# Mutating a nanobody against a DUF6881 protein

The nanobody covers a mixed surface on its target, a DUF6881 domain-containing protein from Paraburkholderia. Aromatic and aliphatic side chains from several strands and a helix form a hydrophobic patch, bordered by loops rich in acidic residues. Nothing here has been made or assayed: all structures and binding effects are computed.

Target: MRVSDKPGKADGEQKMDEAFQPIYIDVAWTHDFEAEPIRLVSQLDNQRYEVRKLEFFRDGRVGYADGLKSAMGTQLGELPVPPLIEINSDAQFDARIIESTLFNQLWSKHAFGPEA

Starting nanobody: QVQLQESGGGLVQPGGSLRLSCAASGRTFNTLSMSWFRQAPGKEREFVATAQVYSDSTFYADSVQGRFTVSRDNAKNTVYLQMNSLKPEDTAVYYCAILESLRFGDLYRYWGQGTQVTVSS

Predicted starting complex, target first:
């Protein structure tokens, strides 16, 4: 039997030091532009910078970016994402927090999963 | 590089009106909306109104709906905010901001320096 070894740490290790839990957001954007996304789904780090992002377009295209690769012209932002209350004060947007499982499902479907 | 210059602020009595202007200079790529935000002393910055470029769409915070009207002159890259029925609670520094294509990743990248609006009896 292993000493669990990393007892309280082992299990928390992947969730670790909770101060570092990612935040996942799903932002709907109301507009009439053809070339802009209507939904943006992002993983944020603990400083609120985007580390992975999906953009969904009205015609069904999906862009993505993760700092190493991208599609459809999607790019990670260079500034921290504002708090959701500020985003939601702007009536063009409707943002919510989502679970990591939903994000990862969308990511796997549209951006290819972990590298082979 | 984009620069935004707000003007039109001032002191006004409750019930009065002001019209703010924000002119953008420099070349932007894919400017999609021009927006007004405000920040009162001791408070967080909050959204006020947005006009989408090349569309009739406008959006307002609930607190100003029916009293403020946003409009734009696309040929001059200028957005206006007509503020009517002003209340002391509207006292704030008003900022203009441009929403570029979110495909560049940031919600609002360019901001003006602000113009003060003071509503006091």
């Amino acid at each position: 039997m292993r000493v669990s070894d990393k007892p309280g740490k082992a299990d928390g290790e992947q969730k670790m030091d909770e101060a570092f839990q990612p935040i996942y957001i799903d932002v709907a954007w109301t507009h009439d532009f053809e070339a802009e996304p209507i939904r943006l789904v992002s993983q944020l780090d603990n400083q609120r910078y985007e580390v992975r992002k999906l953009e969904f377009f009205r015609d069904g295209r999906v862009g993505y970016a993760d700092g190493l690769k991208s599609a459809m012209g999607t790019q990670l932002g260079e500034l921290p994402v504002p708090p959701l209350i500020e985003i939601n004060s702007d009536a063009q947007f409707d943002a919510r927090i989502i679970e990591s499982t939903l994000f990862n499902q969308l990511w796997s479907k549209h951006a290819f999963g972990p590298e082979a | 590089q984009v620069q935004l210059q707000e003007s039109g602020g001032g002191l006004v009595q409750p019930g009065g009106s002001l019209r703010l202007s924000c002119a953008a200079s420099g070349r932007t790529f894919n400017t999609l909306s021009m927006s007004w935000f405000r920040q009162a002393p001791g408070k967080e910055r909050e959204f006020v109104a947005t006009a989408q470029v090349y569309s009739d769409s406008t959006f307002y915070a609930d607190s100003v709906q029916g009293r403020f009207t946003v409009s734009r002159d696309n040929a001059k890259n200028t957005v206006y905010l007509q503020m009517n029925s002003l209340k002391p609670e509207d006292t704030a520094v008003y900022y203009c901001a441009i929403l570029e294509s979110l495909r560049f990743g940031d919600l609002y990248r360019y901001w003006g320096q602000g113009t003060q609006v003071t509503v006091s009896s």

Residues are numbered sequentially along each chain, without an antibody numbering scheme. Each variant is built from the parent sequence, meaning the best design so far, and compared with it.

## T50Y and L107F

The binder's Thr50, in CDR2, rests against target Gln92, while Leu107, in CDR3, lies on target Pro82, Ile87 and Phe93. Modeling suggests that, upon T50Y and L107F, the binder loses affinity. No reliable binding arrangement emerges, perhaps because one of the new rings crowds its site.

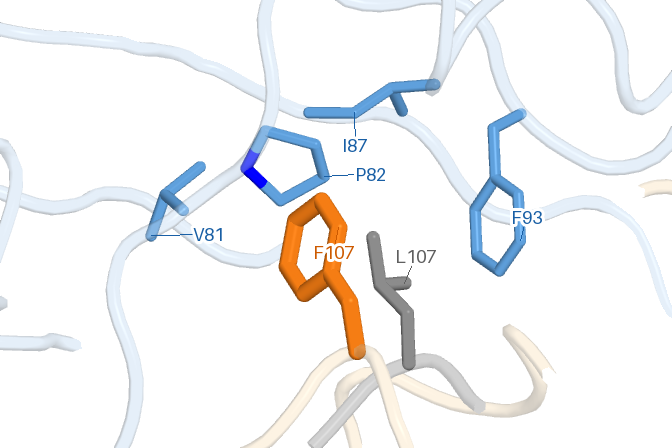
L107F near target Pro82, Ile87 and Phe93, with the old side chain gray, the new one orange and target residues blue. Throughout, dashed lines are the polar contacts of just the one model drawn; the discussion ignores those that don't recur across predictions.

## F59L and L102N

Phe59 in CDR2 covers target Thr30, Ala91 and Gln92. Leu102 in CDR3 contacts target Trp29, Leu40 and Phe93, and its backbone hydrogen-bonds to Lys53. With F59L and L102N in place, the binder is predicted to underperform the parent sequence. Its placement is uncertain, but a polar amide plausibly suits that hydrophobic patch poorly.

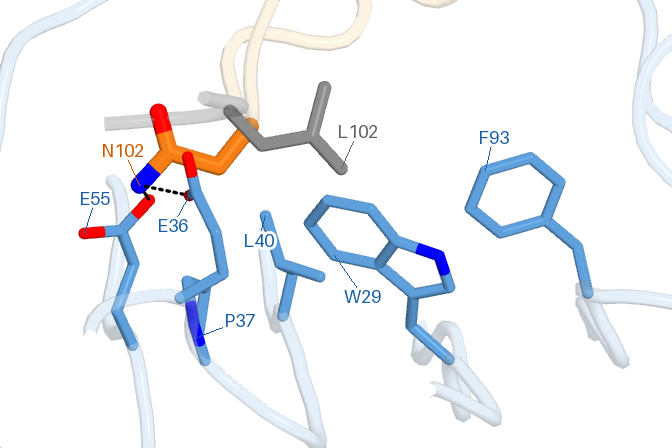
L102N near target Trp29, Leu40 and Phe93.

## L32K and R103W

Leu32 in CDR1 touches target Trp29, Phe33 and Glu36. Arg103 in CDR3 leans on target Pro37 and forms a salt bridge with Glu55. If L32K and R103W were made, binding would probably be compromised. The complex is poorly defined. Tryptophan cannot keep the salt bridge, and lysine brings charge beside aromatic rings, so either could be responsible.

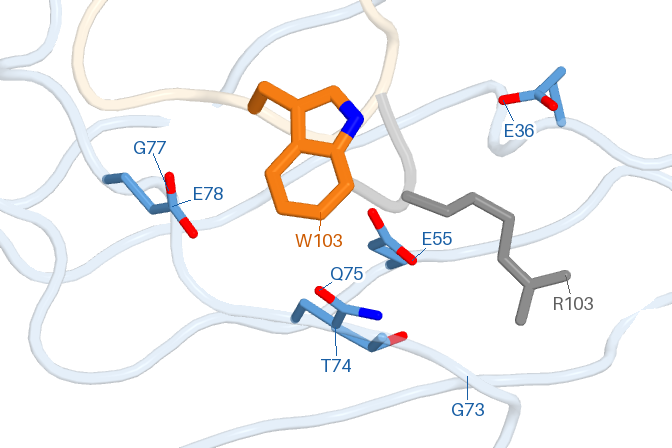
R103W, overlaid on the parent's pose, near target Glu36 and Glu55.

## L102V and R103W

These mutations replace both the leucine on the target's hydrophobic patch and the arginine paired with target Glu55. For this variant, predicted affinity declines sharply, and no dependable pose is found. Shortening one side chain and uncharging the next may remove neighboring anchors together.

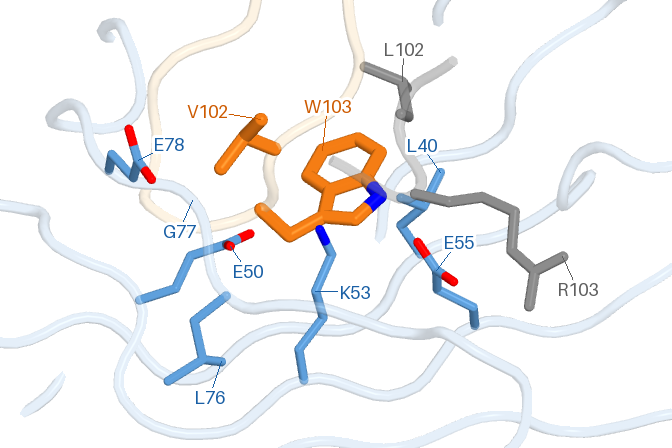
R103W and L102V, overlaid on the parent's pose, near target Leu40, Lys53 and Glu55.

## L99P and L102F

The binder's Leu99, early in CDR3, shares target Trp29 with Leu102. Modeling suggests that, upon L99P and L102F, the binder loses much of its affinity. It has no convincing docked position. Proline restricts the backbone and could distort the loop, so this pair says little about phenylalanine alone.

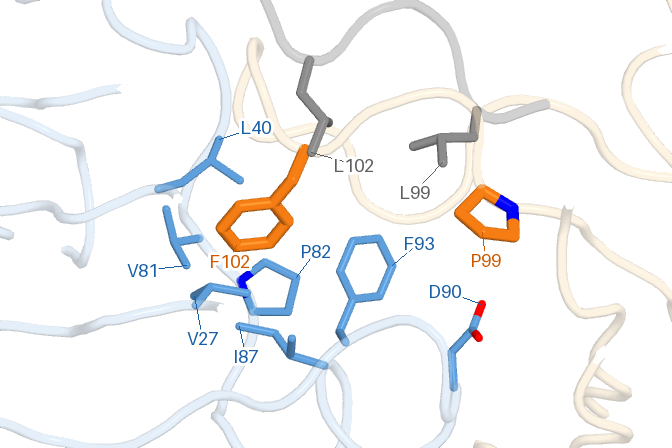
L102F and L99P near target Leu40, Ile87 and Phe93.

## L32T, L102F, G105L and D106E

Binder Leu32 and Leu102 both meet target Trp29. In CDR3, Gly105 only grazes target Gly77, and Asp106 hydrogen-bonds to the backbone of target Glu78 and Leu79, close to Glu78's like charge. With all four mutations in place, the binder is predicted to far outperform the parent sequence, and replaces it.

Thr32 keeps the leucine's partners. Phe102 lies on target Trp29, Ile87 and Phe93, Leu105 reaches Val81, and Glu106 rests on Leu79 without the backbone bonds or the charge clash. Binder Ser55 and Arg103 gain hydrogen bonds to target Asp32 and Lys53, respectively. More hydrophobic burial and less repulsion may both help, though no mutation can be credited alone.

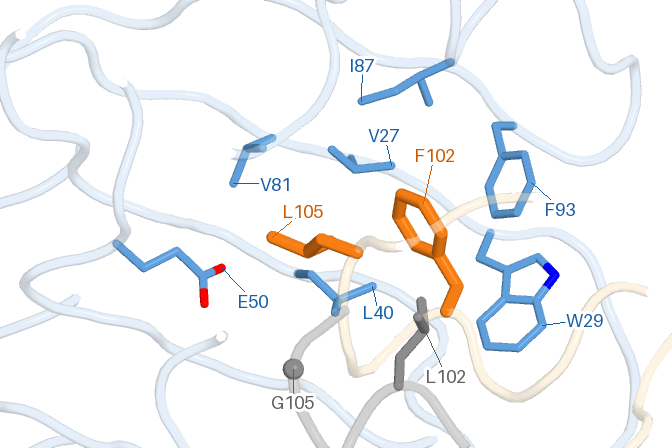
L102F and G105L near target Trp29, Val81, Ile87 and Phe93.

## Q52S and L107D

Gln52 in CDR2 hydrogen-bonds to target Gln92 and the Thr30 backbone, and touches His31 and Phe33. Binder Leu107 now contacts target Pro82, Glu86 and Ile87. If Q52S and L107D were made, binding would probably be severely compromised. The pose is unresolved. Serine may be too short to bridge glutamine's partners, and aspartate would bring negative charge toward Glu86.

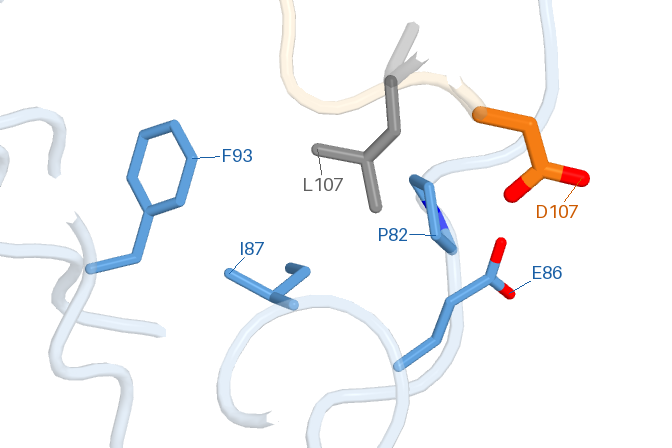
L107D, overlaid on the parent's pose, near target Pro82, Glu86 and Ile87.

## L99Y and F102V

Binder Leu99 and Phe102 both touch target Phe93, and Phe102 also meets Trp29 and Ile87. For the L99Y and F102V variant, computed affinity falls steeply, with no trustworthy complex. Valine at 102 again accompanies a loss, possibly because it underfills the site, although tyrosine at 99 may also be too bulky.

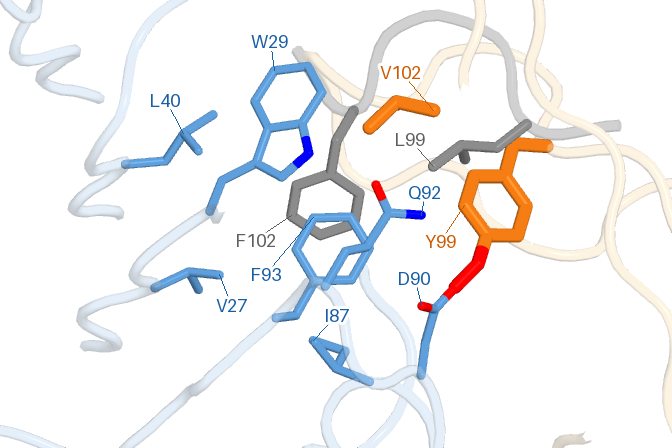
F102V and L99Y near target Trp29, Ile87 and Phe93.

## T31I and F104K

Neither Thr31 in CDR1 nor Phe104 in CDR3 holds a consistent contact with the target. Modeling suggests that, upon T31I and F104K, the binder gains affinity, and this becomes the parent sequence.

Ile31 still has no regular partner, and Lys104 merely brushes target Trp29 and Lys53. Target Phe33 trades binder Thr32 and Gln52 for Ser55 and Phe102, while Phe102 also gains target His31 and Thr32 leaves Trp29. These contacts do not clearly explain the gain, though added positive charge may suit an acidic surface.

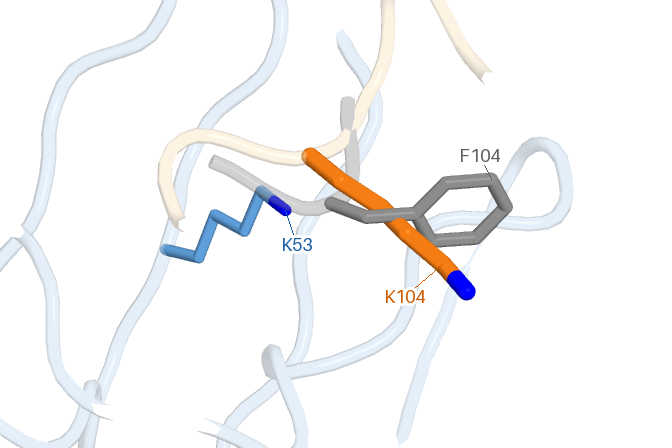
F104K near target Lys53.

## L99P, F102P, R103K and E106D

Binder Leu99 touches target Trp29 and Phe93, and Phe102 spans Trp29, His31, Phe33 and Glu36. Arg103 pairs with target Glu55 and hydrogen-bonds to Lys53 and the Met72 backbone, while Glu106 now bonds to the backbone of Glu78 and Leu79. With these mutations in place, the binder is expected to fall far short of the parent sequence. No clear pose remains. The prolines could reshape CDR3, masking any effect of the charge-preserving swaps.

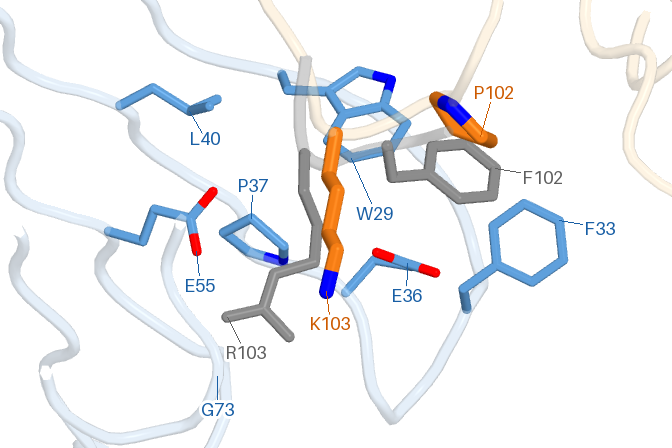
R103K and F102P near target Trp29, Phe33 and Glu55.

## Y54M and L107R

Tyr54 in CDR2 skims target Phe33, and binder Leu107 sits on target Pro82, Ile87 and Phe93. If Y54M and L107R were made, binding would probably be greatly weakened.

Met54 settles against Phe33. Arg107 touches target Pro82 and Ile87 and bonds to the Glu86 backbone, but leaves Phe93. Binder Thr32 gains target Trp29, Phe33 and Glu36, as Ser55 and Phe102 lose Phe33. These exchanges do not account for so large a loss.

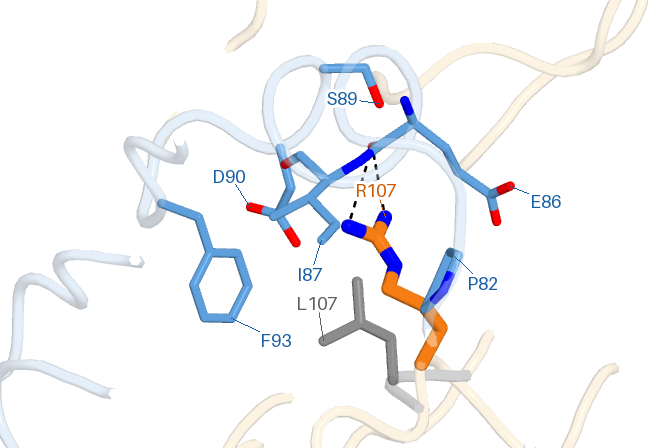
L107R near target Pro82, Glu86, Ile87 and Phe93.

## S101I and E106L

Ser101 in CDR3 has only a glancing contact with target Trp29, while binder Glu106 bonds to the backbone of target Glu78 and Leu79. For the S101I and E106L variant, predicted affinity drops heavily, and the binder cannot be placed reliably. Leucine gives up side-chain hydrogen bonding and isoleucine may crowd the loop, but their effects cannot be separated.

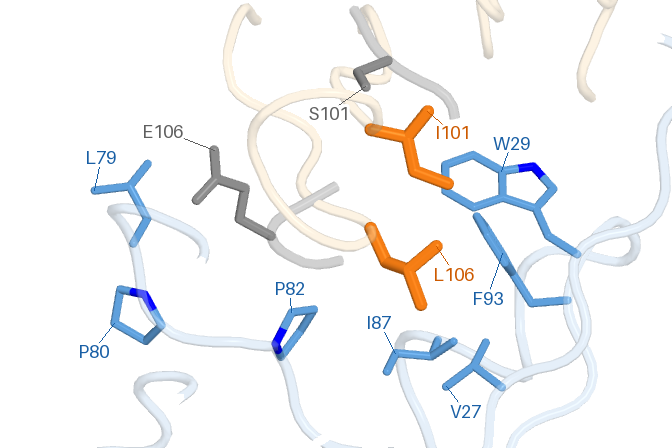
E106L and S101I, overlaid on the parent's pose, near target Trp29, Leu79 and Pro82.

## Q52L, L105Y, L107I and Y108N

Binder Gln52 bridges target Thr30 and Gln92. In CDR3, Leu105 now nestles among target Val27, Trp29, Leu40 and Val81, Leu107 covers Pro82, Ile87 and Phe93, and Tyr108 hydrogen-bonds to Asp90. Modeling suggests that, upon these mutations, the binder loses affinity substantially. The interface is undetermined. Lost hydrogen bonds at 52 and 108 or a crowded tyrosine at 105 are plausible causes.

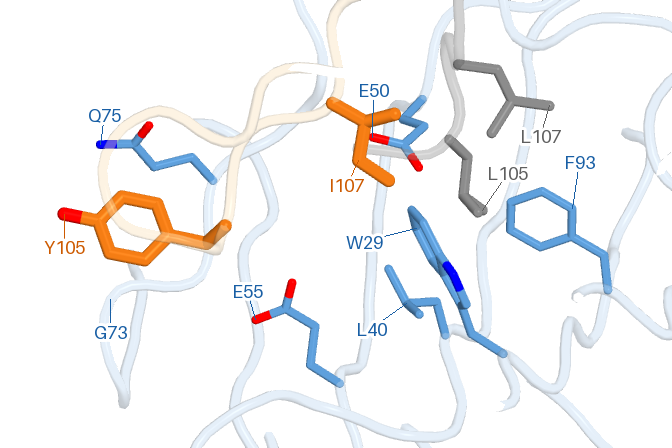
L105Y and L107I, overlaid on the parent's pose, near target Trp29, Leu40 and Phe93.

## E106F and L107R

Binder Glu106 holds the backbone of target Glu78 and Leu79, and Leu107 lies on Pro82, Ile87 and Phe93. With E106F and L107R in place, the binder is predicted to outperform the parent sequence, and both mutations are carried forward.

The pose shifts. Phe106 spreads across target Glu50, Gly77, Leu79, Pro80, Val81 and Pro82, while Arg107 leans on Leu79 and hydrogen-bonds to the Pro80 backbone. Binder Phe102 moves from target His31 and Phe33 onto Phe93, and Thr32 regains Trp29. The broad ring may cover this loop better than leucine could. Since L107R also appeared in a losing variant, its value probably depends on context.

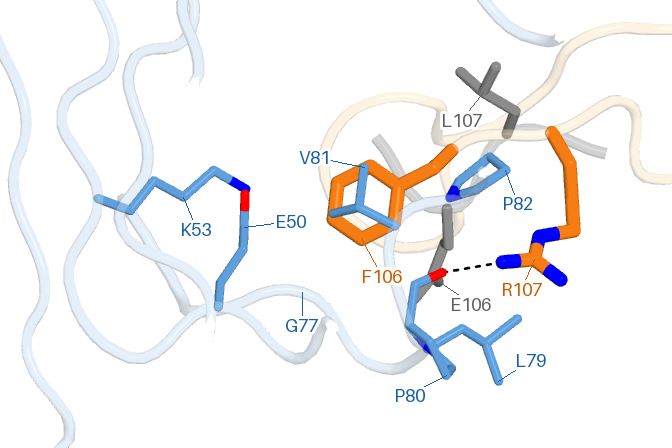
E106F and L107R near target Leu79, Pro80, Val81 and Pro82.

## F59T and F102L

Binder Phe59 covers target Thr30, Ala91 and Gln92, and Phe102 sits on Trp29 and Phe93. If F59T and F102L were made, binding would probably be badly impaired. No credible pose results. Leucine served at 102 in the starting design, so the loss may reflect the altered loop around it or the missing ring at 59.

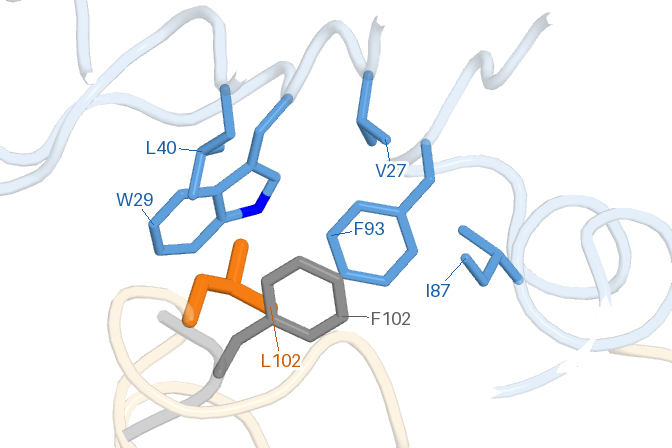
F102L near target Trp29, Leu40 and Phe93.

## T32V and F102K

Binder Thr32 touches target Trp29, Phe33 and Glu36, beside Phe102 on Trp29 and Phe93. For the T32V and F102K variant, modeled affinity declines steeply.

The binder repositions. Val32 loses Glu36, and Lys102 leaves the aromatic patch, only grazing target Ala35, Glu36 and Lys53. Binder Thr50 lets go of target Gln92, and Arg103 of Ala35 and Pro37. Although binder Ser101 gains a hydrogen bond to Glu36, it apparently cannot offset the lost packing.

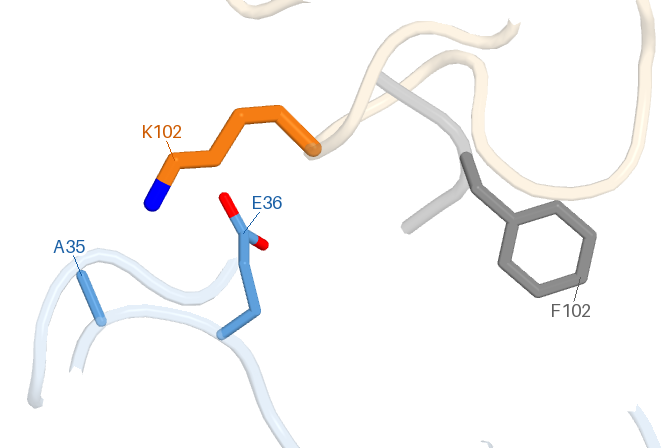
F102K near target Ala35 and Glu36, with the old binder overlaid on the new pose.

## T32V and F102Y

Here the binder's Thr32, on target Trp29, Phe33 and Glu36, again becomes valine, while the Phe102 ring on Trp29 and Phe93 gains a hydroxyl. Modeling suggests that, upon T32V and F102Y, the binder loses a great deal of affinity.

In the shifted pose, Val32 keeps only Trp29 and Tyr102 has no lasting contact, while binder Phe106 reaches target Val27, Leu40 and Ile87. The hydroxyl may be hard to bury, but T32V is shared with the previous variant and could contribute to both losses.

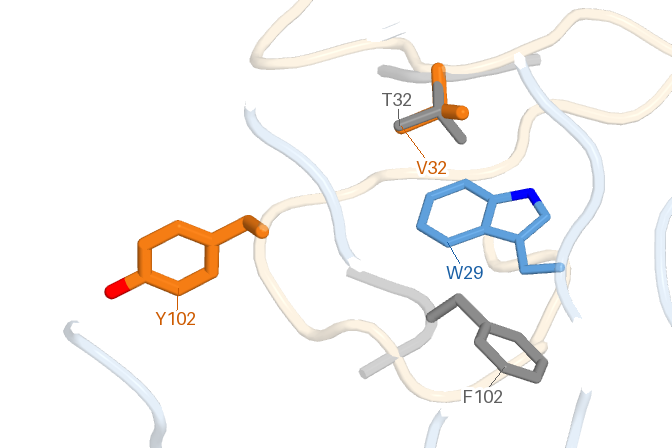
F102Y and T32V near target Trp29, with the old binder overlaid on the new pose.

## L99T and Y108W

Binder Leu99 contacts target Phe93, and Tyr108 hydrogen-bonds to Asp90 and Gln92. With L99T and Y108W in place, the binder is predicted to trail the parent sequence by a wide margin. Its position is ambiguous. Threonine offers less hydrophobic surface, and tryptophan lacks the hydroxyl that probably links those polar partners.

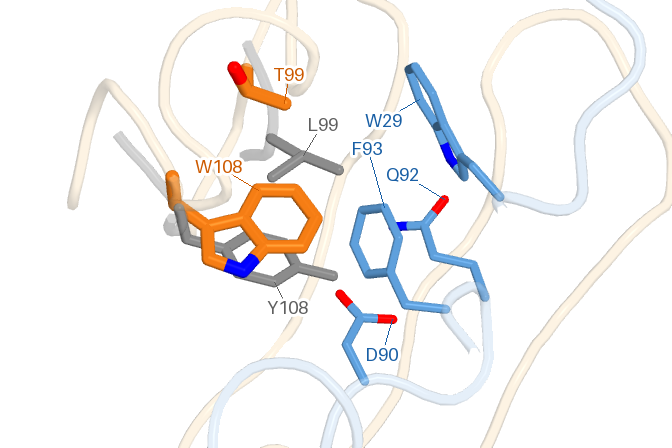
Y108W and L99T near target Asp90, Gln92 and Phe93.

## T32I, S33L, Q52L and R107I

Binder Thr32 contacts target Trp29, Phe33 and Glu36. Ser33 in CDR1 and Gln52 both hydrogen-bond to target Gln92, and Arg107 bonds to the Pro80 backbone. If all four became aliphatic, binding would probably be strongly compromised.

The binder moves, leaving Ile32 and Leu52 on target Phe33, Leu33 scarcely reaching Gln92, and Ile107 on Leu79 and Pro82. Those hydrogen bonds vanish, and binder Phe102 loses target Trp29. Hydrophobic side chains seem poor substitutes for this polar network.

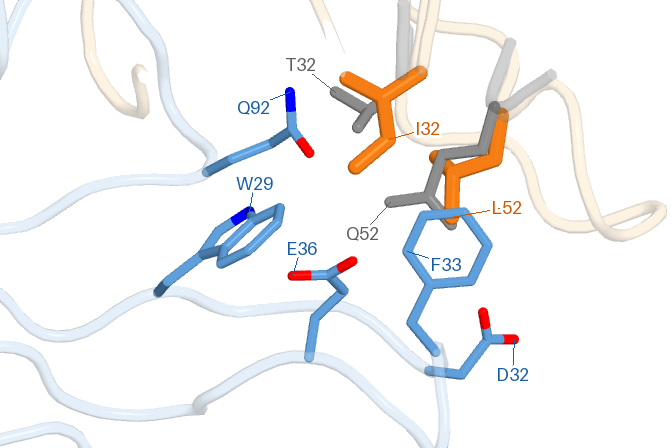
Q52L and T32I near target Trp29, Phe33 and Gln92, with the old binder overlaid on the new pose.

## What the target favors

The best design carries T31I, L32T, L102F, F104K, G105L, D106F and L107R. It has a confidently modeled interface and is predicted to bind far better than the starting nanobody.

Final nanobody: QVQLQESGGGLVQPGGSLRLSCAASGRTFNITSMSWFRQAPGKEREFVATAQVYSDSTFYADSVQGRFTVSRDNAKNTVYLQMNSLKPEDTAVYYCAILESFRKLFRYRYWGQGTQVTVSS

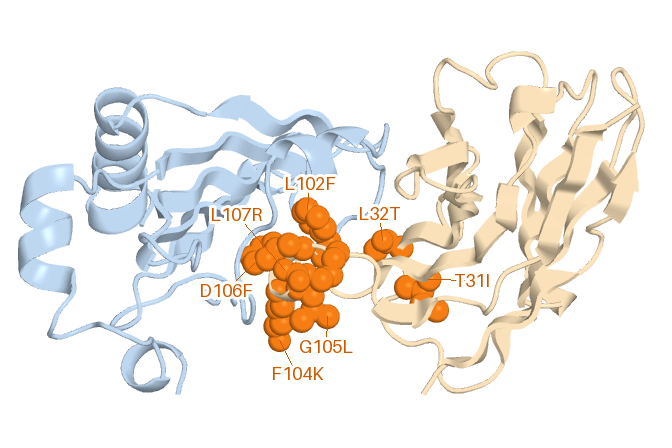
The final complex, with the target pale blue, the binder pale orange and side chains that differ from the start as orange spheres.

The predictions favor a hydrophobic CDR3 core, with Leu99 on target Phe93, Phe102 on Trp29 and Phe93, and Leu105 and Phe106 along the target's loop from Gly77 to Pro82. Positive residues flank it: binder Arg103 pairs with target Glu55, Lys104 hydrogen-bonds to Gln75 and the Glu78 backbone, and Arg107, in the company of Phe106, bonds to the Pro80 backbone.

They also favor keeping hydrogen-bonding side chains at binder positions 33, 52 and 108 around target Gln92, backed by a compact Thr50 and aromatic Phe47 and Phe59, with threonine at 32 beside target Trp29. They disfavor proline at binder 99 or 102, small, polar or charged residues at 102, aspartate at 107, and aliphatic replacements around Gln92. Because every variant combines mutations, these preferences remain inferences about individual positions.